# Reading a minibinder interface on an acidic helical surface, one substitution at a time

The site on this target is mostly helical and crowded with carboxylates. Aspartates and glutamates dominate it, with a tyrosine, a cysteine, a few small polar groups and scattered basic residues between them. A binder therefore has two jobs that pull against each other: it must answer the negative charge, and it must still bury enough side chain to hold on.

The target is a DNA-binding protein from Wphvirus, possibly a single domain of it. The binder is a 91-residue minibinder. All structures here are computed models, and whether each change helped or hurt binding was also predicted by computation, never checked by measurement.

Target sequence: MIRAEAAKEITIESRLDEKNINLCDVDSHLEYLIKNAAENGKNELKITQDQMKNCEGLFNCCHDRILRNVLRERYESMGYQVRFNRDNRYKLSDLILNWG

Starting design: QSAKQKEEIYKLTVKNYGKEDKRLNKILKKNAKKLSKEKRKEARRIVRKLRKGIKKLLKTKDKKARSKALRQLRRALRRNGVLSANYLISN

A model of the two together, with the target as the first chain:
């Protein structure tokens, strides 16, 4: 019998493949934005839905319930506080990464 | 996005693919005895494709050629990069 953790990993890999997402590309895009924000004295990065479109992988992860949680766990393991905010119509409005 | 921004993201992209190569090699070495012969072959093939793609990115100076090389690496890894080391060692 397959373990639940292994089944979860298969689901995540299947969704990443289906949506053509590479997490290294997402990391690189966010790392640039984080460094830029930190160099300007900020302790957080706020990415609007429009800005997510500058990185297709990020946009697609943020608009998939399972992959949002993958991003949260990934960046929390790196020390960030991660939030996904919604607007008054309950649509994703922004992603926040905080390191202060 | 400015040309400076695109260049910095490109440098980070190459760095992060290099980190993924190192991570995969560590997992493969740690778990070599647990992997089937077929899974070991598949994992080595993925790592070779990743390394080949990274070397091409490092040698390529022309912006159009770099974009093409990056698209080719992403496409190749899309079919095989889904097979992360964790996926390969799960039964």
């Amino acid at each position: 019998m397959i373990r639940a953790e292994a089944a979860k990993e298969i689901t995540i890999e299947s969704r990443l493949d289906e949506k053509n997402i590479n997490l290294c590309d997402v990391d690189s895009h966010l790392e640039y934005l984080i460094k830029n924000a930190a160099e300007n004295g900020k302790n957080e990065l706020k990415i609007t839905q429009d800005q997510m479109k500058n990185c297709e992988g990020l946009f697609n992860c943020c608009h998939d319930r399972i992959l949002r949680n993958v991003l949260r766990e990934r960046y929390e393991s790196m020390g960030y506080q991660v939030r996904f905010n919604r607007d008054n119509r309950y649509k994703l409005s922004d992603l926040i990464l905080n390191w202060g | 996005q400015s040309a400076k921004q695109k260049e910095e993201i490109y440098k980070l992209t190459v760095k992060n693919y290099g980190k993924e190569d190192k991570r995969l090699n560590k997992i493969l070495k740690k778990n070599a005895k647990k992997l089937s012969k077929e899974k070991r072959k598949e994992a080595r093939r993925i790592v070779r494709k990743l390394r080949k793609g990274i070397k091409k990115l490092l040698k390529t100076k022309d912006k159009k050629a770099r974009s093409k090389a990056l698209r080719q690496l992403r496409r190749a890894l899309r079919r095989n990069g889904v097979l992360s080391a964790n996926y390969l060692i799960s039964n």

In the starting model, the binder's helix 1 supplied most of the contacts. Gln5, Glu8, Ile9 and Leu12 lay against the target's Tyr32, while Lys15, Asn16, Tyr17 and Glu20 continued along the target's Glu31, Cys24 and Asp25. Helix 3 added Arg74 and Arg78, and the loop after it added Val82 and Ser84. Each design below is compared with the parent, meaning the best design so far.

## 1. Leu12Gln

This single substitution on helix 1 was predicted to impair binding severely, so the parent stayed. Leu12 had sat against the target's Ser28, Glu31 and Tyr32, and its backbone hydrogen-bonded to Ser28. With Gln12 the model gave no placement worth trusting, so its new contacts can't be read. One likely reason is size: glutamine is longer than leucine, and this spot may have had little room to spare.

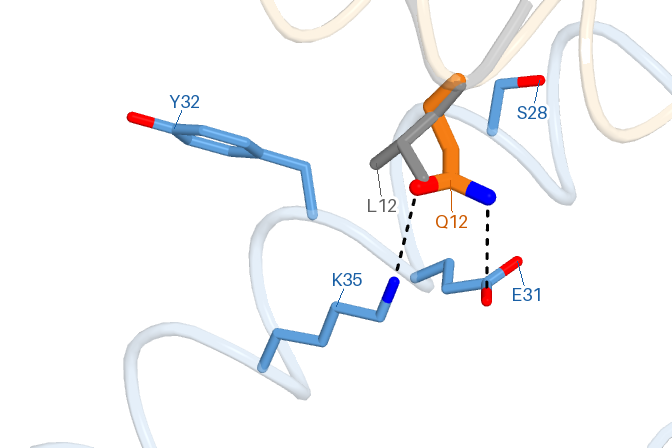
Close-up of Leu12Gln with the old side chain in gray, the new one in orange and the target's Ser28, Glu31, Tyr32 and Lys35 in blue. The close-ups each come from a single predicted structure, whose polar contacts are dashed; only those that persist from model to model count as bonds in the text.

## 2. Glu8Lys/Asn16Asp

The pair underperformed the parent by a wide margin in silico and was dropped. Both positions are on helix 1. In the parent, Glu8 rested against the target's Tyr32, and Asn16 hydrogen-bonded to the target's Ser28 and Glu31. Neither new residue could be placed reliably. Asp16 would have brought a negative charge up to Glu31, and that repulsion probably contributed, though the pair doesn't separate it from the charge reversal at position 8.

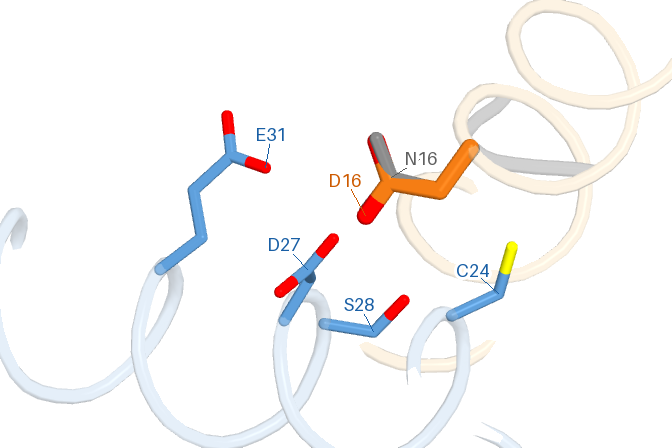
Close-up of Asn16Asp, with the variant laid onto the earlier design's pose, near the target's Cys24, Asp27, Ser28 and Glu31.

## 3. Gln5Ser/Lys15Ala

Binding was predicted to be impaired, and the parent was kept. Gln5, near the start of helix 1, had covered part of the target's Tyr32. Lys15 had formed a salt bridge with the target's Glu31, despite sitting close to the like-charged Lys35. The variant's own contacts were not modelled dependably. Alanine has no charge to offer Glu31, which may explain some of the loss, but the shorter Ser5 could have contributed too.

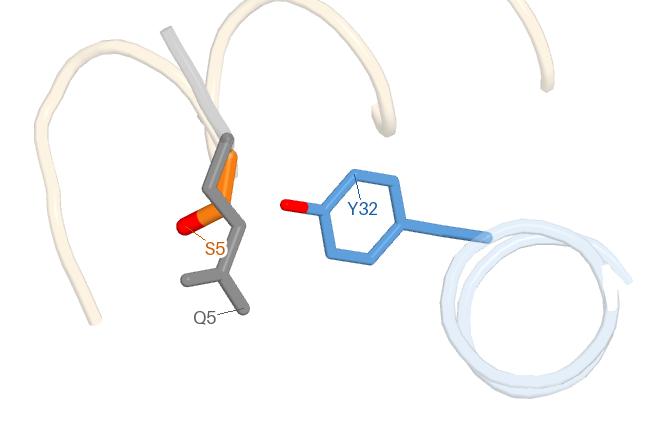
Close-up of Gln5Ser beside the target's Tyr32.

## 4. Asn16Leu/Leu77Arg

This design was also expected to hurt binding, and it was not carried forward. Asn16 had hydrogen-bonded to the target's Ser28 and Glu31, whereas Leu77, on helix 3, only grazed the target's Asn22. No dependable pose emerged for either replacement. A leucine side chain cannot hydrogen-bond, so it probably left those two polar partners unsatisfied. The effect of Arg77 remains unknown.

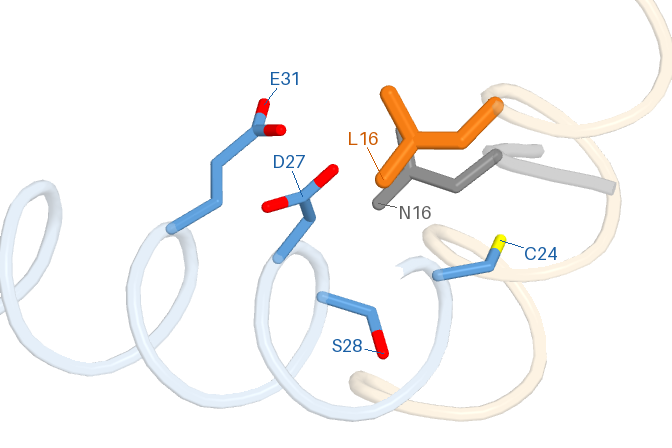
Close-up of Asn16Leu near the target's Cys24, Asp27, Ser28 and Glu31.

## 5. Arg74Tyr/Asn86Ala

The substitutions were together predicted to destabilize the complex, and the parent held its place. Arg74, on helix 3, had lain along the target's Asp25 and formed a salt bridge with it. Asn86, in the loop that follows, made only a marginal contact with the target's Glu9. The new side chains had no trustworthy position. Tyrosine is neutral and cannot replace a salt bridge, so the loss at position 74 is the likelier cause, though not an isolated one.

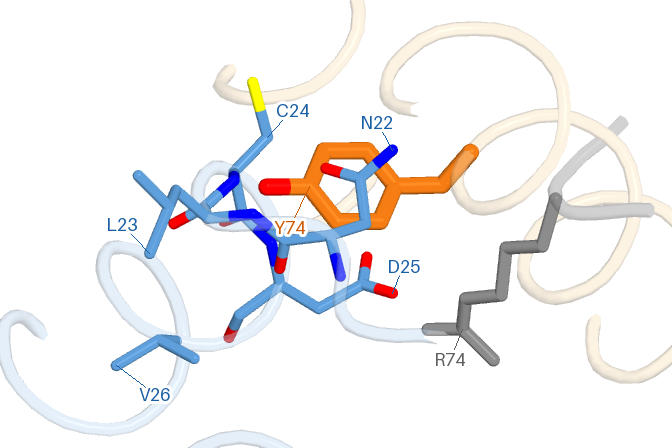
Close-up of Arg74Tyr, with the variant laid onto the earlier design's pose, near the target's Asn22, Leu23, Cys24, Asp25 and Val26.

## 6. Lys39Gln/Val82Asn

Predicted binding was essentially unchanged, and the parent was retained. Lys39, on helix 2, had no steady contact with the target, and neither did Gln39. In the loop, Val82 had rested on the target's Glu13, while Asn82 made only a glancing contact there. Arg78 also lost its hydrogen bond to the target's Asn20. The flat result suggests that none of these contacts carried much weight in this pose.

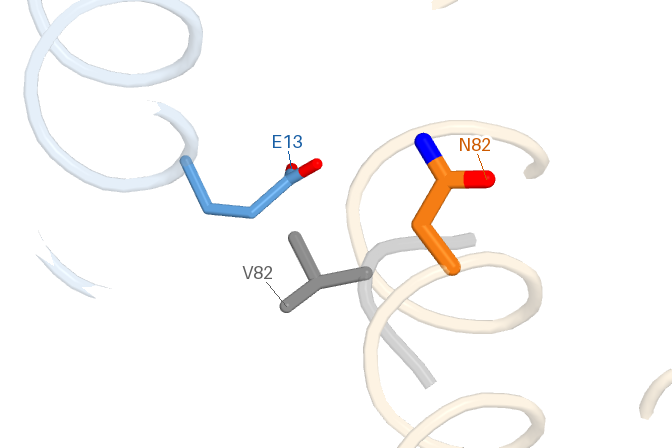
Close-up of Val82Asn, with the old binder laid onto the new pose, beside the target's Glu13.

## 7. Asn16His/Leu88Phe

The pair was predicted to improve binding and became the new parent. His16 kept a hydrogen bond to the target's Glu31 and spread over the target's Cys24, Asp27 and Ser28, where Asn16 had hydrogen-bonded to Ser28 and Glu31. Position 88, in the C-terminal loop, had no steady target contact before or after. Histidine's ring is larger than asparagine's side chain yet still polar, which may be why it suited this mixed spot. Phe88 could still have helped indirectly.

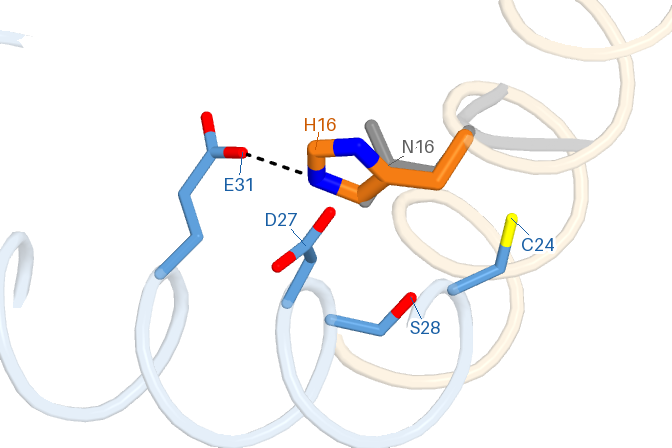
Close-up of Asn16His near the target's Cys24, Asp27, Ser28 and Glu31.

## 8. Glu8Phe/Ser84Thr

In silico, this design fell far below the parent and was set aside. Glu8 had lain against the target's Tyr32, and Ser84, in the loop, had hydrogen-bonded to the target's Glu13. The model could not place the replacements with any certainty. An aromatic residue facing a tyrosine sounds attractive, but phenylalanine gives up the glutamate's negative charge, as lysine had in the second design. That shared loss may matter, although both tests came with a second substitution.

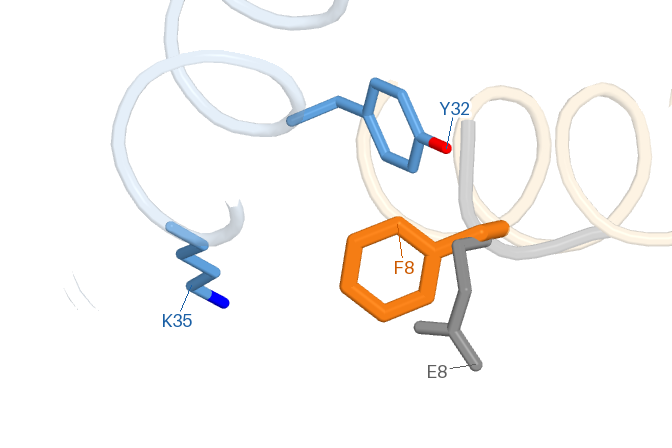
Close-up of Glu8Phe near the target's Tyr32 and Lys35.

## 9. Arg78Tyr/Ser84Ala

Binding was expected to suffer, so the parent was unchanged. Arg78, on helix 3, had hydrogen-bonded to the target's Asn20. Tyr78 instead lay against the target's Glu13 and Asp17. Ala84 lost the hydrogen bond that Ser84 had made to Glu13. Tyrosine gained surface contact but brought no positive charge to two acidic residues, which is a reasonable explanation for part of the decline.

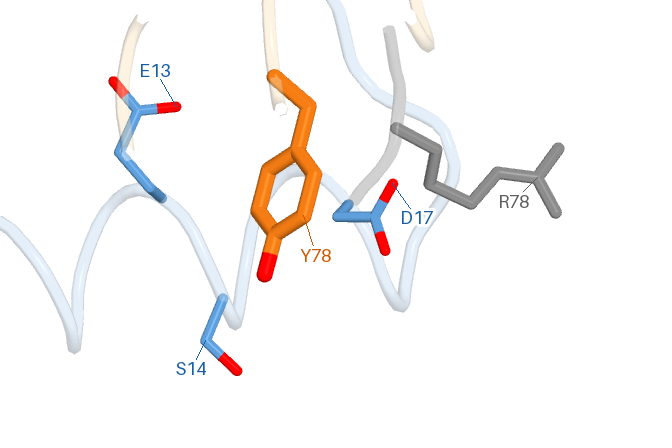
Close-up of Arg78Tyr, with the old binder laid onto the new pose, near the target's Glu13, Ser14 and Asp17.

## 10. Ile54Lys

This lone substitution on helix 2 was predicted to boost binding greatly, and it was carried forward. Neither Ile54 nor Lys54 touched the target, so any benefit had to be indirect. The whole pose shifted. On helix 3, Lys63 gained a salt bridge with the target's Asp25, Ser67 a hydrogen bond to Asn22, and Arg71 a contact with Asp17. Arg74 gave up its salt bridge with Asp25, and Arg78 its hydrogen bond to Asn20. The new contacts fit the gain, but they don't show how Lys54 caused the shift.

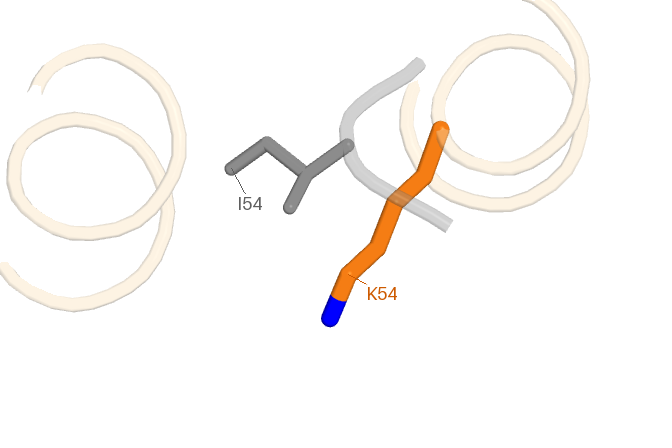
Close-up of Ile54Lys, with no target residue close enough to be drawn.

## 11. Glu8Val/Leu12Tyr

The pair was predicted to diminish binding heavily, and the parent remained in place. Val8 still touched the target's Tyr32, and Tyr12 reached Ser28, Glu31, Tyr32 and Lys35. Ile9 also gained contacts with the target's Ser28 and His29. Elsewhere, Tyr17 moved off the target's Asp25, Lys63 lost its salt bridge with that residue, and Ser67 lost its hydrogen bond to Asn22. The bulk of Tyr12 may have pushed the helix out of register, at the expense of those polar contacts.

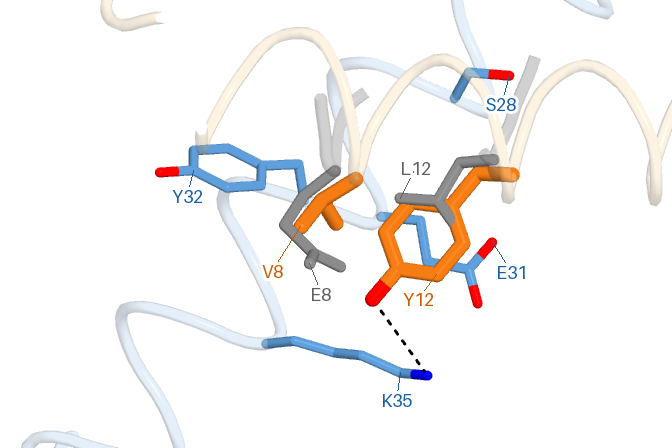
Close-up of Leu12Tyr and Glu8Val near the target's Ser28, Glu31, Tyr32 and Lys35.

## 12. Thr13Tyr/Arg71Ile

Here too the complex was predicted to be strongly destabilized, and the design was discarded. Thr13, on helix 1, had hydrogen-bonded to the target's Ser28 through its backbone. Tyr13 hydrogen-bonded to Asn22 instead and covered Cys24 and Asp25, as Tyr17 lost its contacts with Asn22 and Cys24. On helix 3, Arg71 had met the target's Asp17 and Asn20, while Ile71 scarcely reached Asp17. Isoleucine can neither pair with an acid nor hydrogen-bond through its side chain, a probable part of the cost.

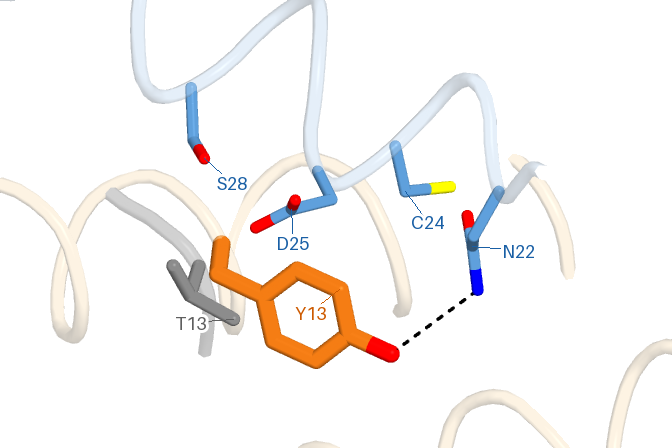
Close-up of Thr13Tyr near the target's Asn22, Cys24, Asp25 and Ser28.

## 13. Arg74Lys

Although it kept the positive charge, this single substitution was predicted to impair binding severely, and the parent stayed. Arg74 had formed salt bridges with the target's Glu13 and Asp17. Lys74 paired with Asp25 instead, and the pose shifted. Arg78 and Arg79 picked up salt bridges with Asp17 and Glu13, but Lys63 lost its own with Asp25, and Glu20 came away from Cys24. Arginine's broader charged group is probably better at serving two acids at once.

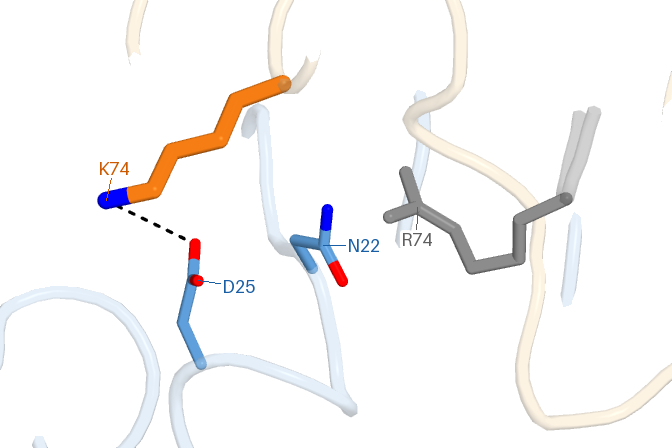
Close-up of Arg74Lys, with the old binder laid onto the new pose, near the target's Asn22 and Asp25.

## 14. Leu12Asn/Asn91Gln

Predicted binding came out level with the parent, which was therefore kept. Asn12 retained the backbone hydrogen bond to the target's Ser28 and added one from its side chain to Ser28's backbone, but it lost contact with Tyr32. At the C-terminus, Asn91 had hydrogen-bonded to the target's Asp27 and touched its Arg74, whereas Gln91 lay against its Met78. Asparagine is close to leucine in size, which may be why it was tolerated where glutamine and tyrosine were not.

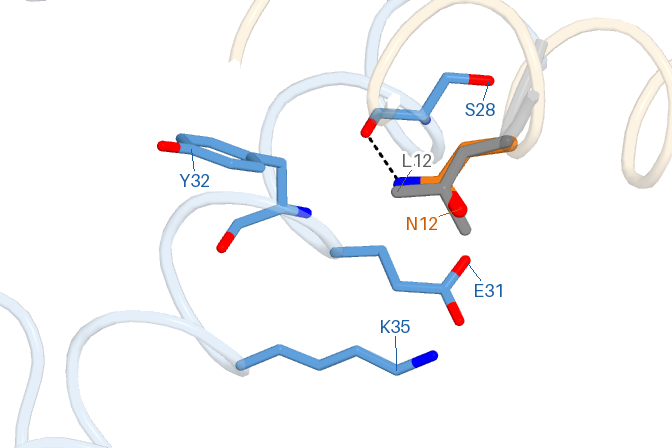
Close-up of Leu12Asn near the target's Ser28, Glu31, Tyr32 and Lys35.

## 15. Lys15Tyr/Glu20Met

These two helix 1 substitutions were expected to hurt binding badly, and neither was carried forward. Lys15 had held its salt bridge with the target's Glu31, and Glu20 had rested against Cys24. The variant's pose was too uncertain to interpret. Like alanine earlier, tyrosine could not supply the charge that Glu31 had been paired with, a plausible contributor. Met20 may have added to the damage.

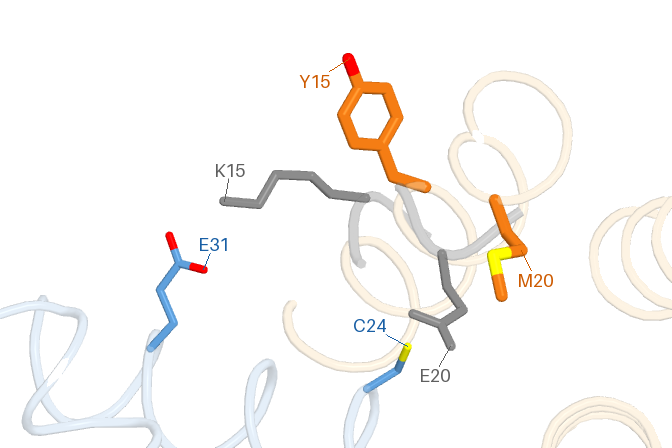
Close-up of Lys15Tyr and Glu20Met, with the variant laid onto the earlier design's pose, near the target's Cys24 and Glu31.

## 16. Leu57Phe/Lys68Gln

This pair outperformed the parent in silico and replaced it. Position 57 is on helix 2 and position 68 on helix 3, and neither made steady contact with the target before or after. The one recorded gain was Arg78 reaching the target's Glu9. That contact suits an arginine beside an acid, but it doesn't reveal which substitution helped, or how.

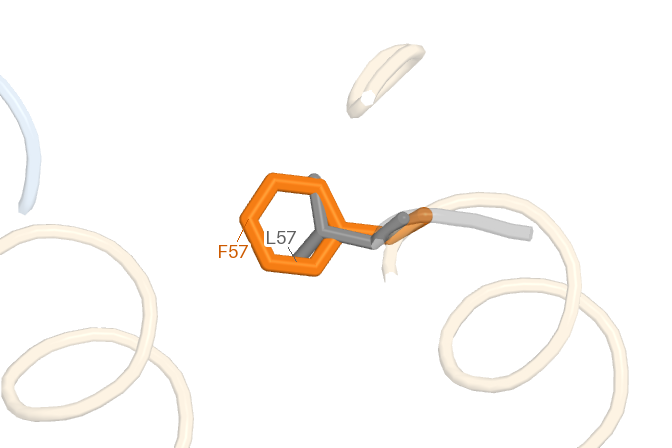
Close-up of Leu57Phe, with no target residue close enough to be drawn.

## The final design

The last parent was the best design overall, predicted to bind far better than the start. It carried Asn16His/Ile54Lys/Leu57Phe/Lys68Gln/Leu88Phe.

Final design: QSAKQKEEIYKLTVKHYGKEDKRLNKILKKNAKKLSKEKRKEARRIVRKLRKGKKKFLKTKDKKARSQALRQLRRALRRNGVLSANYFISN

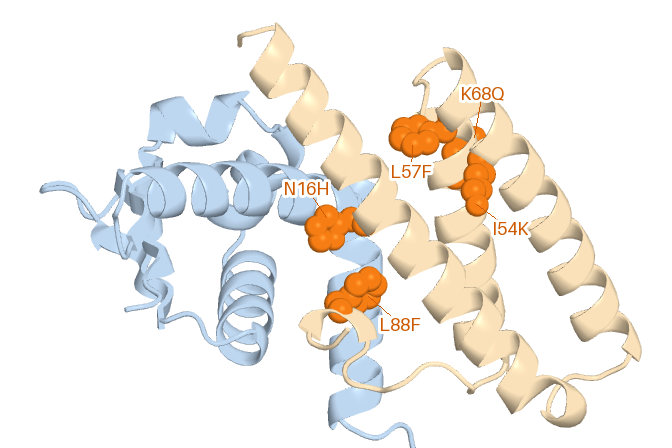
The whole final complex, with the target in pale blue, the binder in pale orange and the side chains that differ from the start as orange spheres.

## What this target wants from a binder

The predictions favor a basic helix 3 facing the acidic patch. In the final model, Lys63 paired with the target's Asp25, Arg71 with Asp17, Arg74 and Arg75 with Glu13 and Asp17, and Arg78 with Glu9 and Glu13. The evidence is firmest at position 74, where even lysine alone was predicted to be costly. At 71 and 78, neutral replacements fared badly, but only in pairs.

On helix 1, position 12 favored a compact side chain: leucine or asparagine, not glutamine or tyrosine. Position 15 favored lysine opposite the target's Glu31. Position 16 favored a polar side chain able to hydrogen-bond there, with histidine ahead of asparagine, while aspartate and leucine were in losing pairs. Glutamate was the safest choice at position 8, since lysine, phenylalanine and valine all appeared in heavily losing pairs.

In the C-terminal loop, Phe88 ended up against the target's Ile12, Glu13, Leu16 and Leu23, so an aromatic residue fits there, though its own share of the gain was never isolated. Finally, Ile54Lys shows that a residue away from the interface can matter through the pose. What the predictions advise against is removing positive charge from helix 3, adding negative charge near Glu31, or adding bulk at position 12.